Interviewer: The target is a DUF86 domain-containing protein from Chloroflexota.

Target sequence: MTSAERIKQRVKHLHERVERLKSFQAYTLEEYLSDFKLRDAVERNFQVAIESCADIAGYLIAEYGLEQPIERRAVFYVLAGADILENDFADMMAQAVSLRNRLVHLYMTIEPAKMYYYLQNDVVHFERFEALTLAALDEAQE

Starting minibinder: MSKLEQAREPLAELLRRGFKAEGANPPKMSLKEVVNAFFTIVLAPGQREKVSEEEVARFRAIMRQ

Predicted structure:
Amino acid sequence: MTSAERIKQRVKHLHERVERLKSFQAYTLEEYLSDFKLRDAVERNFQVAIESCADIAGYLIAEYGLEQPIERRAVFYVLAGADILENDFADMMAQAVSLRNRLVHLYMTIEPAKMYYYLQNDVVHFERFEALTLAALDEAQE
Amino acid sequence: MSKLEQAREPLAELLRRGFKAEGANPPKMSLKEVVNAFFTIVLAPGQREKVSEEEVARFRAIMRQ
């Protein structure tokens, strides 16, 4: 399996998480606040999606022969420096890594209403990253 | 037909509906630029309502090829 094929496979898995997150958008805020199992599922799928984006970014860095950064969130800034991502979008993706760190930290929690806001408004950023990854692979194969 | 060729005219059609589209010029855009314009202009809050679910689904299908 080529490097590009491996990246596409990971994009397929990310997309499955994105579609699951989209299905959770159908719940109202009141339903979300009253259902801890739903909140746990949303948070876990959001965490996995963020991790998947960071993993894919690392594979893109390797595909383009770029230098791997030390900091996890810096993968998106490396891609911006290579003109694969726009700077403001790379910033947004790097901030998602910070959200993921808060989701796993025992004493740092996210207000449920805030997490619901992220669910409603920020899943589209994972879609954008999917599309940009596939676009980058398409352009590299020209 | 390439992904870029499939996406350019649908994007141009959508942008003619009076979206806030500073600097967008679909005939000259790269695939990256077309993808970014779709997410930042067409799907922007307050602008998403100007497009049908069918138009969005068509564009998403193109980008996922």

Designer: Every structure and change in binding described here is predicted, not measured.

Interviewer: What happens with K3N in the binder's first helix and R64Y in its third?

Designer: Predicted affinity is much lower. Asn3 loses the salt bridge to target Asp138. Tyr64 still lies against target His15 and hydrogen-bonds to the backbone of Glu127, but cannot replace arginine's salt bridge to Glu130. Removing positive charges from this acidic surface probably hurts, though their effects are not separated here.

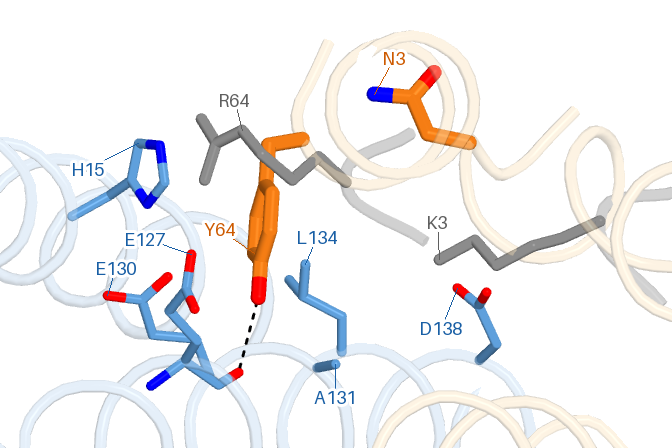
R64Y and K3N near target His15, Glu127, Glu130 and Asp138, with old side chains gray, new ones orange and target residues blue. In every panel, a dashed line is a polar contact in that particular model; the text follows the consensus of the predictions, so the two can differ.

Interviewer: And K3L alone?

Designer: It is predicted to be very harmful. Leucine makes no lasting contact where lysine pairs with target Asp138. Binder Ser2 picks up a hydrogen bond to that aspartate, and Leu4 meets target Ala135, but these apparently cannot replace the charge pair. The starting sequence remains the working design.

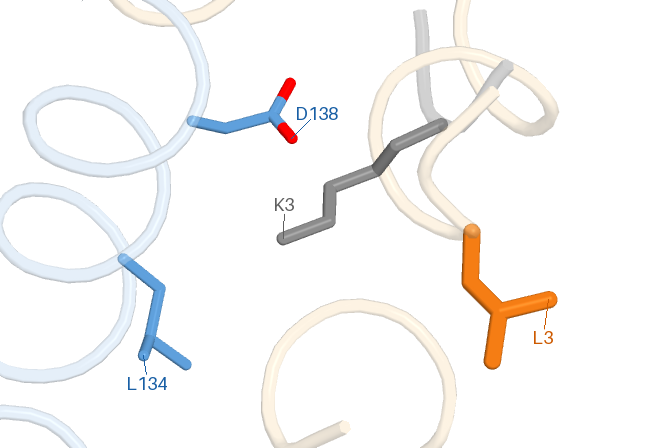
K3L beside target Leu134 and Asp138.

Interviewer: What about L31M and N36F in the second helix?

Designer: They are predicted to destabilize the complex severely, and the mutant has no reliable placement. In the working design, Leu31 rests against target Ala135 and Asp138, while Asn36 hydrogen-bonds to target Glu86 and Arg128. A phenyl ring cannot make those bonds, but either mutation could be responsible.

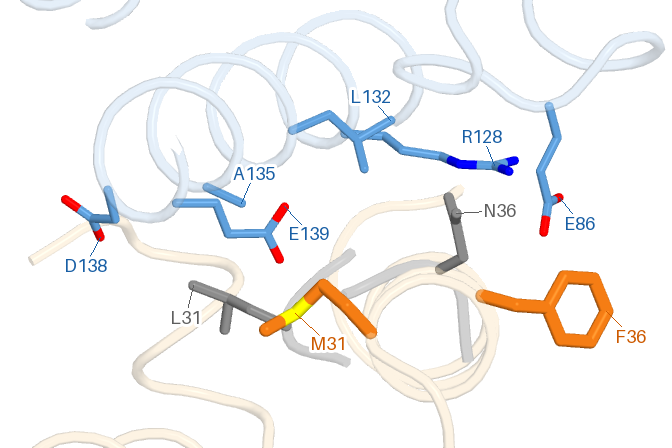
N36F and L31M overlaid on the working design's pose, near target Glu86, Arg128, Ala135 and Asp138.

Interviewer: How does M63L, in the third helix, fare?

Designer: Predicted affinity is higher, so Leu63 enters the working design. Both side chains touch target Ala131, and the contacts do not explain the gain. Perhaps the less flexible leucine settles against that small nonpolar residue at less cost.

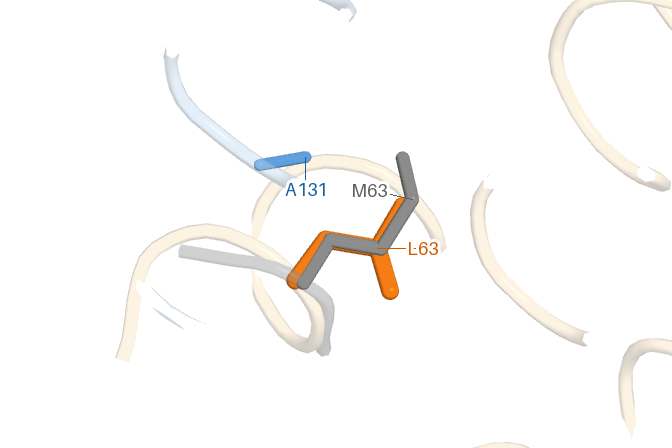
M63L next to target Ala131.

Interviewer: Next, A21V in a loop and K32T in the second helix?

Designer: The pair is predicted to be helpful, and both carry forward. Position 32 gives up a salt bridge and a backbone hydrogen bond with target Asp83, and threonine hydrogen-bonds to Glu139 instead. Binder Leu43 also gains contact with target Val124, though some hydrogen bonds elsewhere disappear. Position 21 stays off the interface, making threonine the likelier contributor, but it is not tested alone.

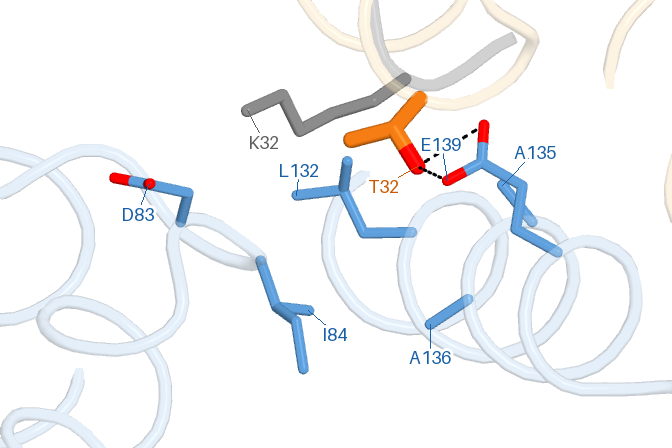
K32T among target Asp83, Ile84 and Glu139.

Interviewer: What of K3Q, R60K and L63F in the helices, with S30A in a loop?

Designer: Predicted affinity falls sharply, and how this mutant would sit is uncertain. In the working design, Lys3 pairs with target Asp138, Arg60 with Glu19, Glu127 and Glu130, and Ser30 just grazes Glu139. Binder Leu63 now covers target Ala131, Leu134 and Ala135. Given K3L, losing Lys3 is a plausible cause, though the others may contribute.

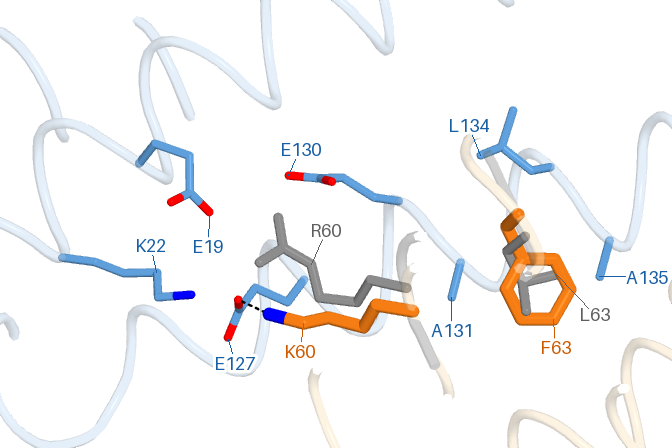
R60K and L63F near target Glu19, Glu127, Glu130, Ala131 and Leu134.

Interviewer: Suppose L63F comes with L31K, F39M and R60F, across the second and third helices?

Designer: That is predicted to be very harmful too. Lys31 adds salt bridges to target Asp138 and Glu142, but Met39 loses phenylalanine's contact with target Glu127. Phe60 trades arginine's salt bridges for packing, Phe63 keeps leucine's partners, and binder Thr32 loses its hydrogen bonds to target Glu139. New charge pairs evidently do not guarantee a gain, and none of these mutations is kept.

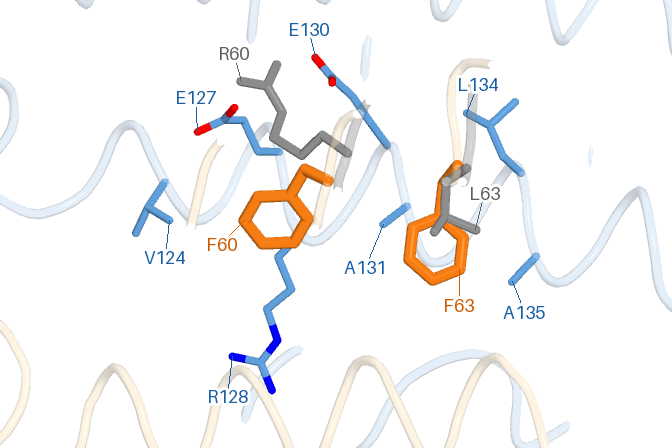
R60F and L63F against target Val124, Glu127, Arg128, Ala131 and Leu134.

Interviewer: What do E9R in the first helix and Q47G in a loop do?

Designer: They are predicted to stabilize the complex, and both join the working design. Neither position holds a target contact before or after, but binder Arg48 gains a hydrogen bond to target Asn121. Glycine may let the loop position its neighbour better, or the added positive charge may suit the acidic surface. Both explanations are inferences.

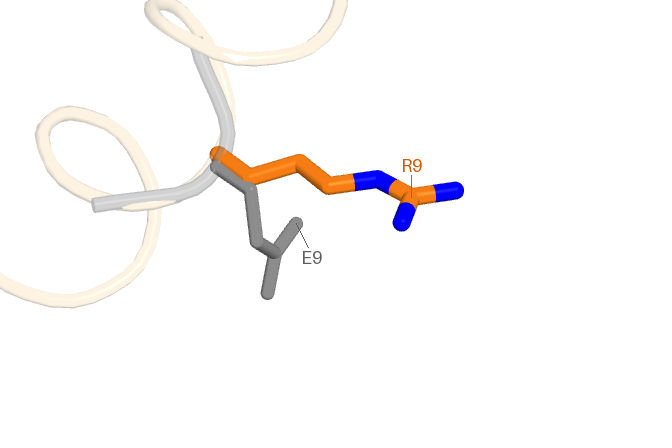
E9R, with no target residue close enough to draw.

Interviewer: And F39L with L63I?

Designer: Predicted affinity is far lower. Phe39 spans target Val124, Glu127 and Arg128, whereas leucine reaches only Arg128. Ile63 keeps target Ala131 and Leu134 but loses Ala135, and the new bond from binder Arg48 goes too. Both swaps stay hydrophobic, which suggests that size and shape matter at one or both sites.

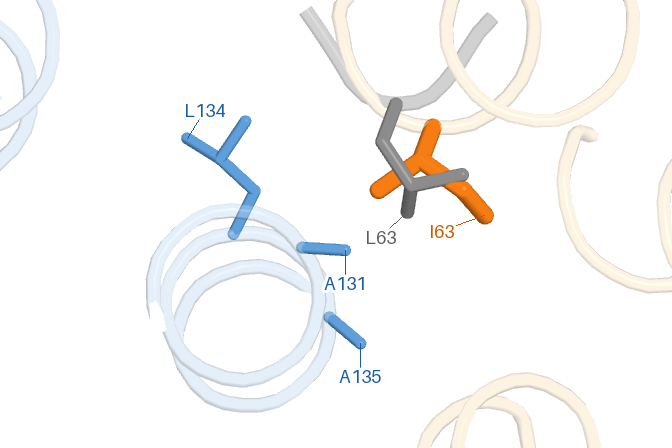
L63I facing target Ala131, Leu134 and Ala135.

Interviewer: How about the reversion R9E, the loop mutations E22P and P27E, and T32L?

Designer: Together they are predicted to be harmless, with no real gain, so the working design stands. Leu32 loses threonine's side-chain hydrogen bond to target Glu139, keeps the backbone one, and nestles against Ala135, Ala136 and Glu139. The other three positions stay clear of the target. Packing may compensate for the lost bond.

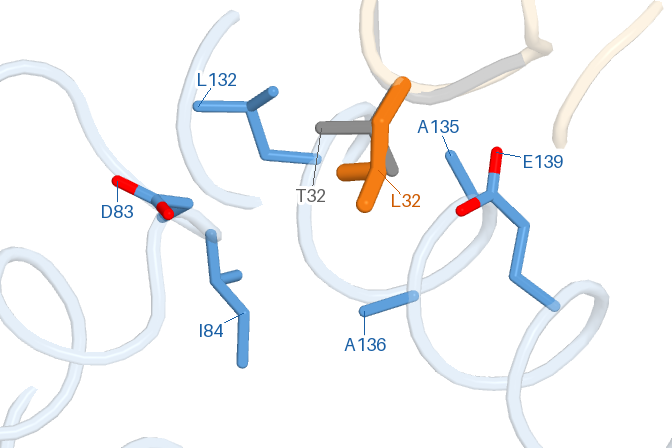
T32L near target Ala135, Ala136 and Glu139.

Interviewer: What does V35W do on its own in the second helix?

Designer: It is predicted to destabilize the complex greatly, leaving no trustworthy bound arrangement. Valine sits against target Ala131 and Leu132, in the middle of the interface. The likely reason is that the helices approach too closely there to admit tryptophan's double ring.

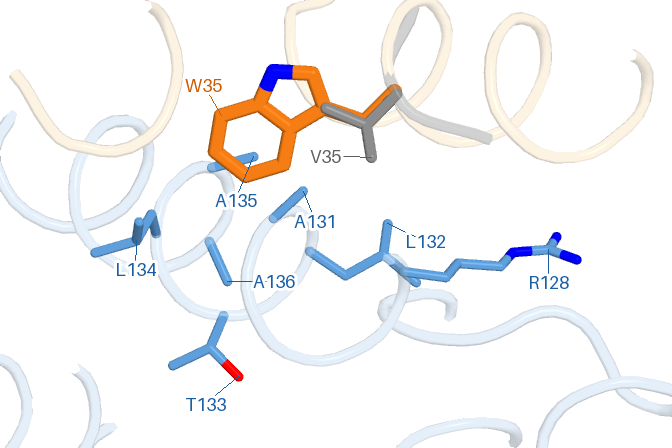
V35W overlaid on the working design's pose, beside target Ala131, Leu132 and Ala135.

Interviewer: And V35I with T32R and L43F in that helix, plus R64Q?

Designer: This mutant's predicted affinity is much lower. Ile35 keeps valine's partners, and Phe43, like leucine, touches target Val124 and His125. Arg32 forms a salt bridge to target Glu139, but binder Ser30 and Leu31 lose their hydrogen bonds to it. Gln64 replaces the salt bridge to target Glu130 with a hydrogen bond. Those polar losses may matter, but no mutation is isolated.

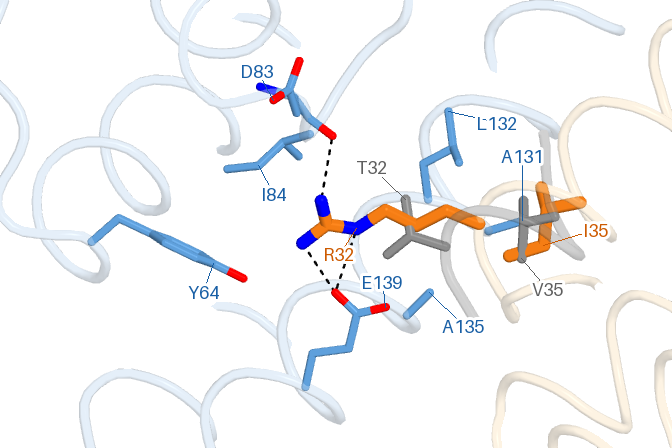
T32R and V35I near target Asp83, Ile84, Ala131, Leu132 and Glu139.

Interviewer: What about L31N with the loop mutation R48K?

Designer: They are predicted to do considerable harm. Asn31 loses leucine's contact with target Asp138 and the backbone hydrogen bond to Glu139. Lys48 still bonds to the backbone of target Asn121, but lacks arginine's side-chain bond and packing there. Leucine's nonpolar bulk and arginine's broad, multi-donor tip may both be useful, and both stay.

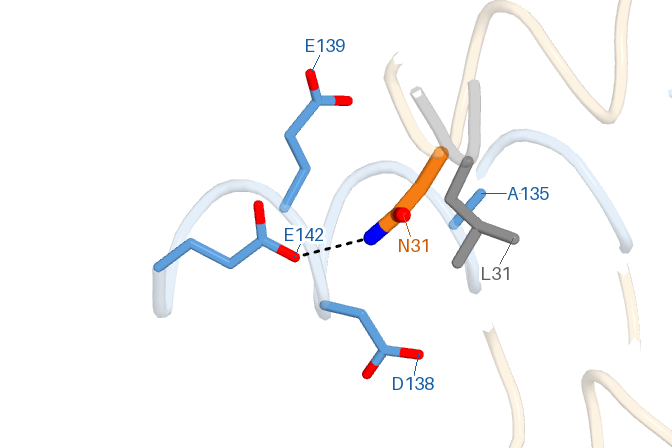
L31N beside target Ala135, Asp138 and Glu139.

Interviewer: What comes of P10V, E33Q and R60V, one in each helix, with V51I in a loop?

Designer: Predicted affinity is higher, and all four enter the working design. Val60 merely touches target Glu130, giving up arginine's salt bridges and its hydrogen bond to His15. It also removes a positive charge near target Lys22, while binder Leu43 gains contact with target Arg128. The other three make no steady contact. The contacts do not really explain the gain, though replacing proline might steady the first helix.

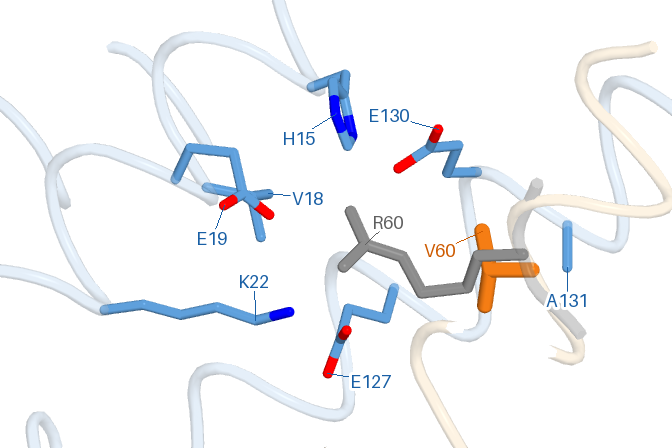
R60V among target His15, Glu19, Lys22, Glu127 and Glu130.

Interviewer: How do L31F and V35F fare together?

Designer: They are predicted to be strongly destabilizing, and the binder cannot be placed with confidence. Leu31 and Val35 ordinarily lie along the target helix bearing Ala131, Leu132 and Ala135. Crowding at position 35 would fit the tryptophan result.

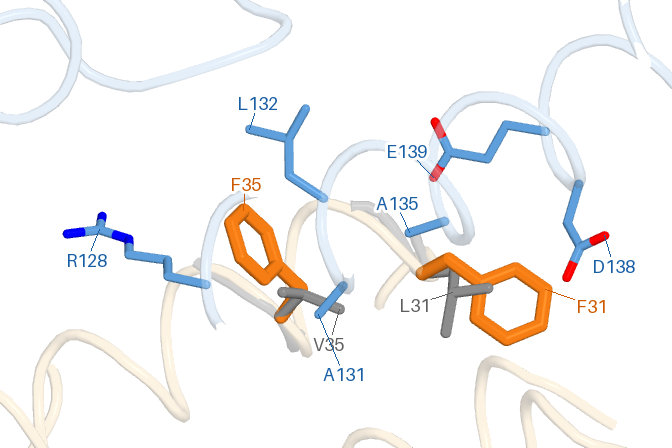
L31F and V35F near target Ala131, Leu132, Ala135 and Asp138.

Interviewer: And L31F with L43F, R48F and R64F?

Designer: Predicted affinity is lower, though less drastically. Phe31 retains leucine's contacts, which points toward V35F as the previous mutant's larger problem. Phe43 loses target Arg128, and Phe48 lets go of target Asn121. Phe64 spreads onto target Val11 and Lys12 but forfeits the salt bridge to Glu130. The added aromatic surface seemingly does not repay those losses.

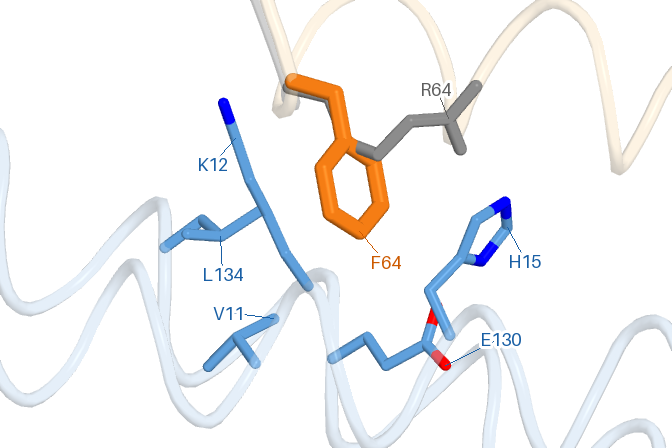
R64F against target Val11, Lys12, His15, Glu130 and Leu134.

Interviewer: Which design comes out best overall?

Designer: The working design carrying E9R, P10V, A21V, K32T, E33Q, Q47G, V51I, R60V and M63L. Its predicted affinity is far higher than the start's, and its interface is modelled with confidence.

Final sequence: MSKLEQARRVLAELLRRGFKVEGANPPKMSLTQVVNAFFTIVLAPGGREKISEEEVARFVAILRQ

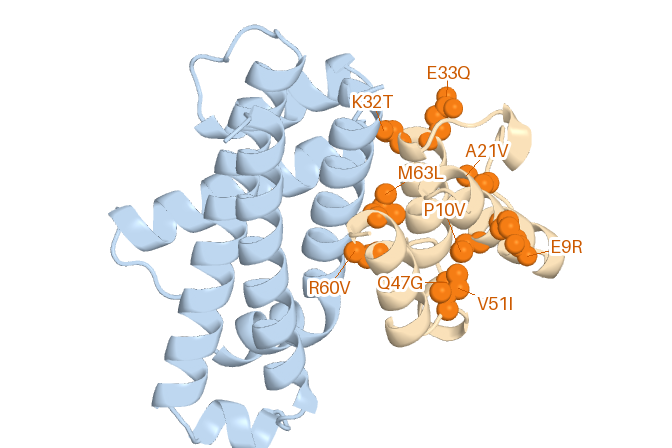
The final complex, with the target pale blue, the binder pale orange and side chains that differ from the start as orange spheres.

Interviewer: So what does this target want from a binder?

Designer: The predictions favor a closely fitted hydrophobic face along the target helix from Val124 to Ala135. On the binder, that means a small valine at 35, leucines at 31, 43 and 63, and a broad phenylalanine at 39.

Around it, they favor polar partners: binder Lys3 for target Asp138, Arg64 for Glu130, Arg48 for Asn121, and hydrogen bonds from positions 30 to 32 to Glu139. In the combinations tried, binder position 32 also accepts leucine, and position 60 can do without its salt bridges.

The predictions argue against bulky rings at 35 and against removing the charge at 3. Those lessons, like the preference for Leu63 over methionine, have support from single mutations. Grouped mutations suggest, less firmly, avoiding a polar residue at 31, a smaller one at 39 or an uncharged one at 64.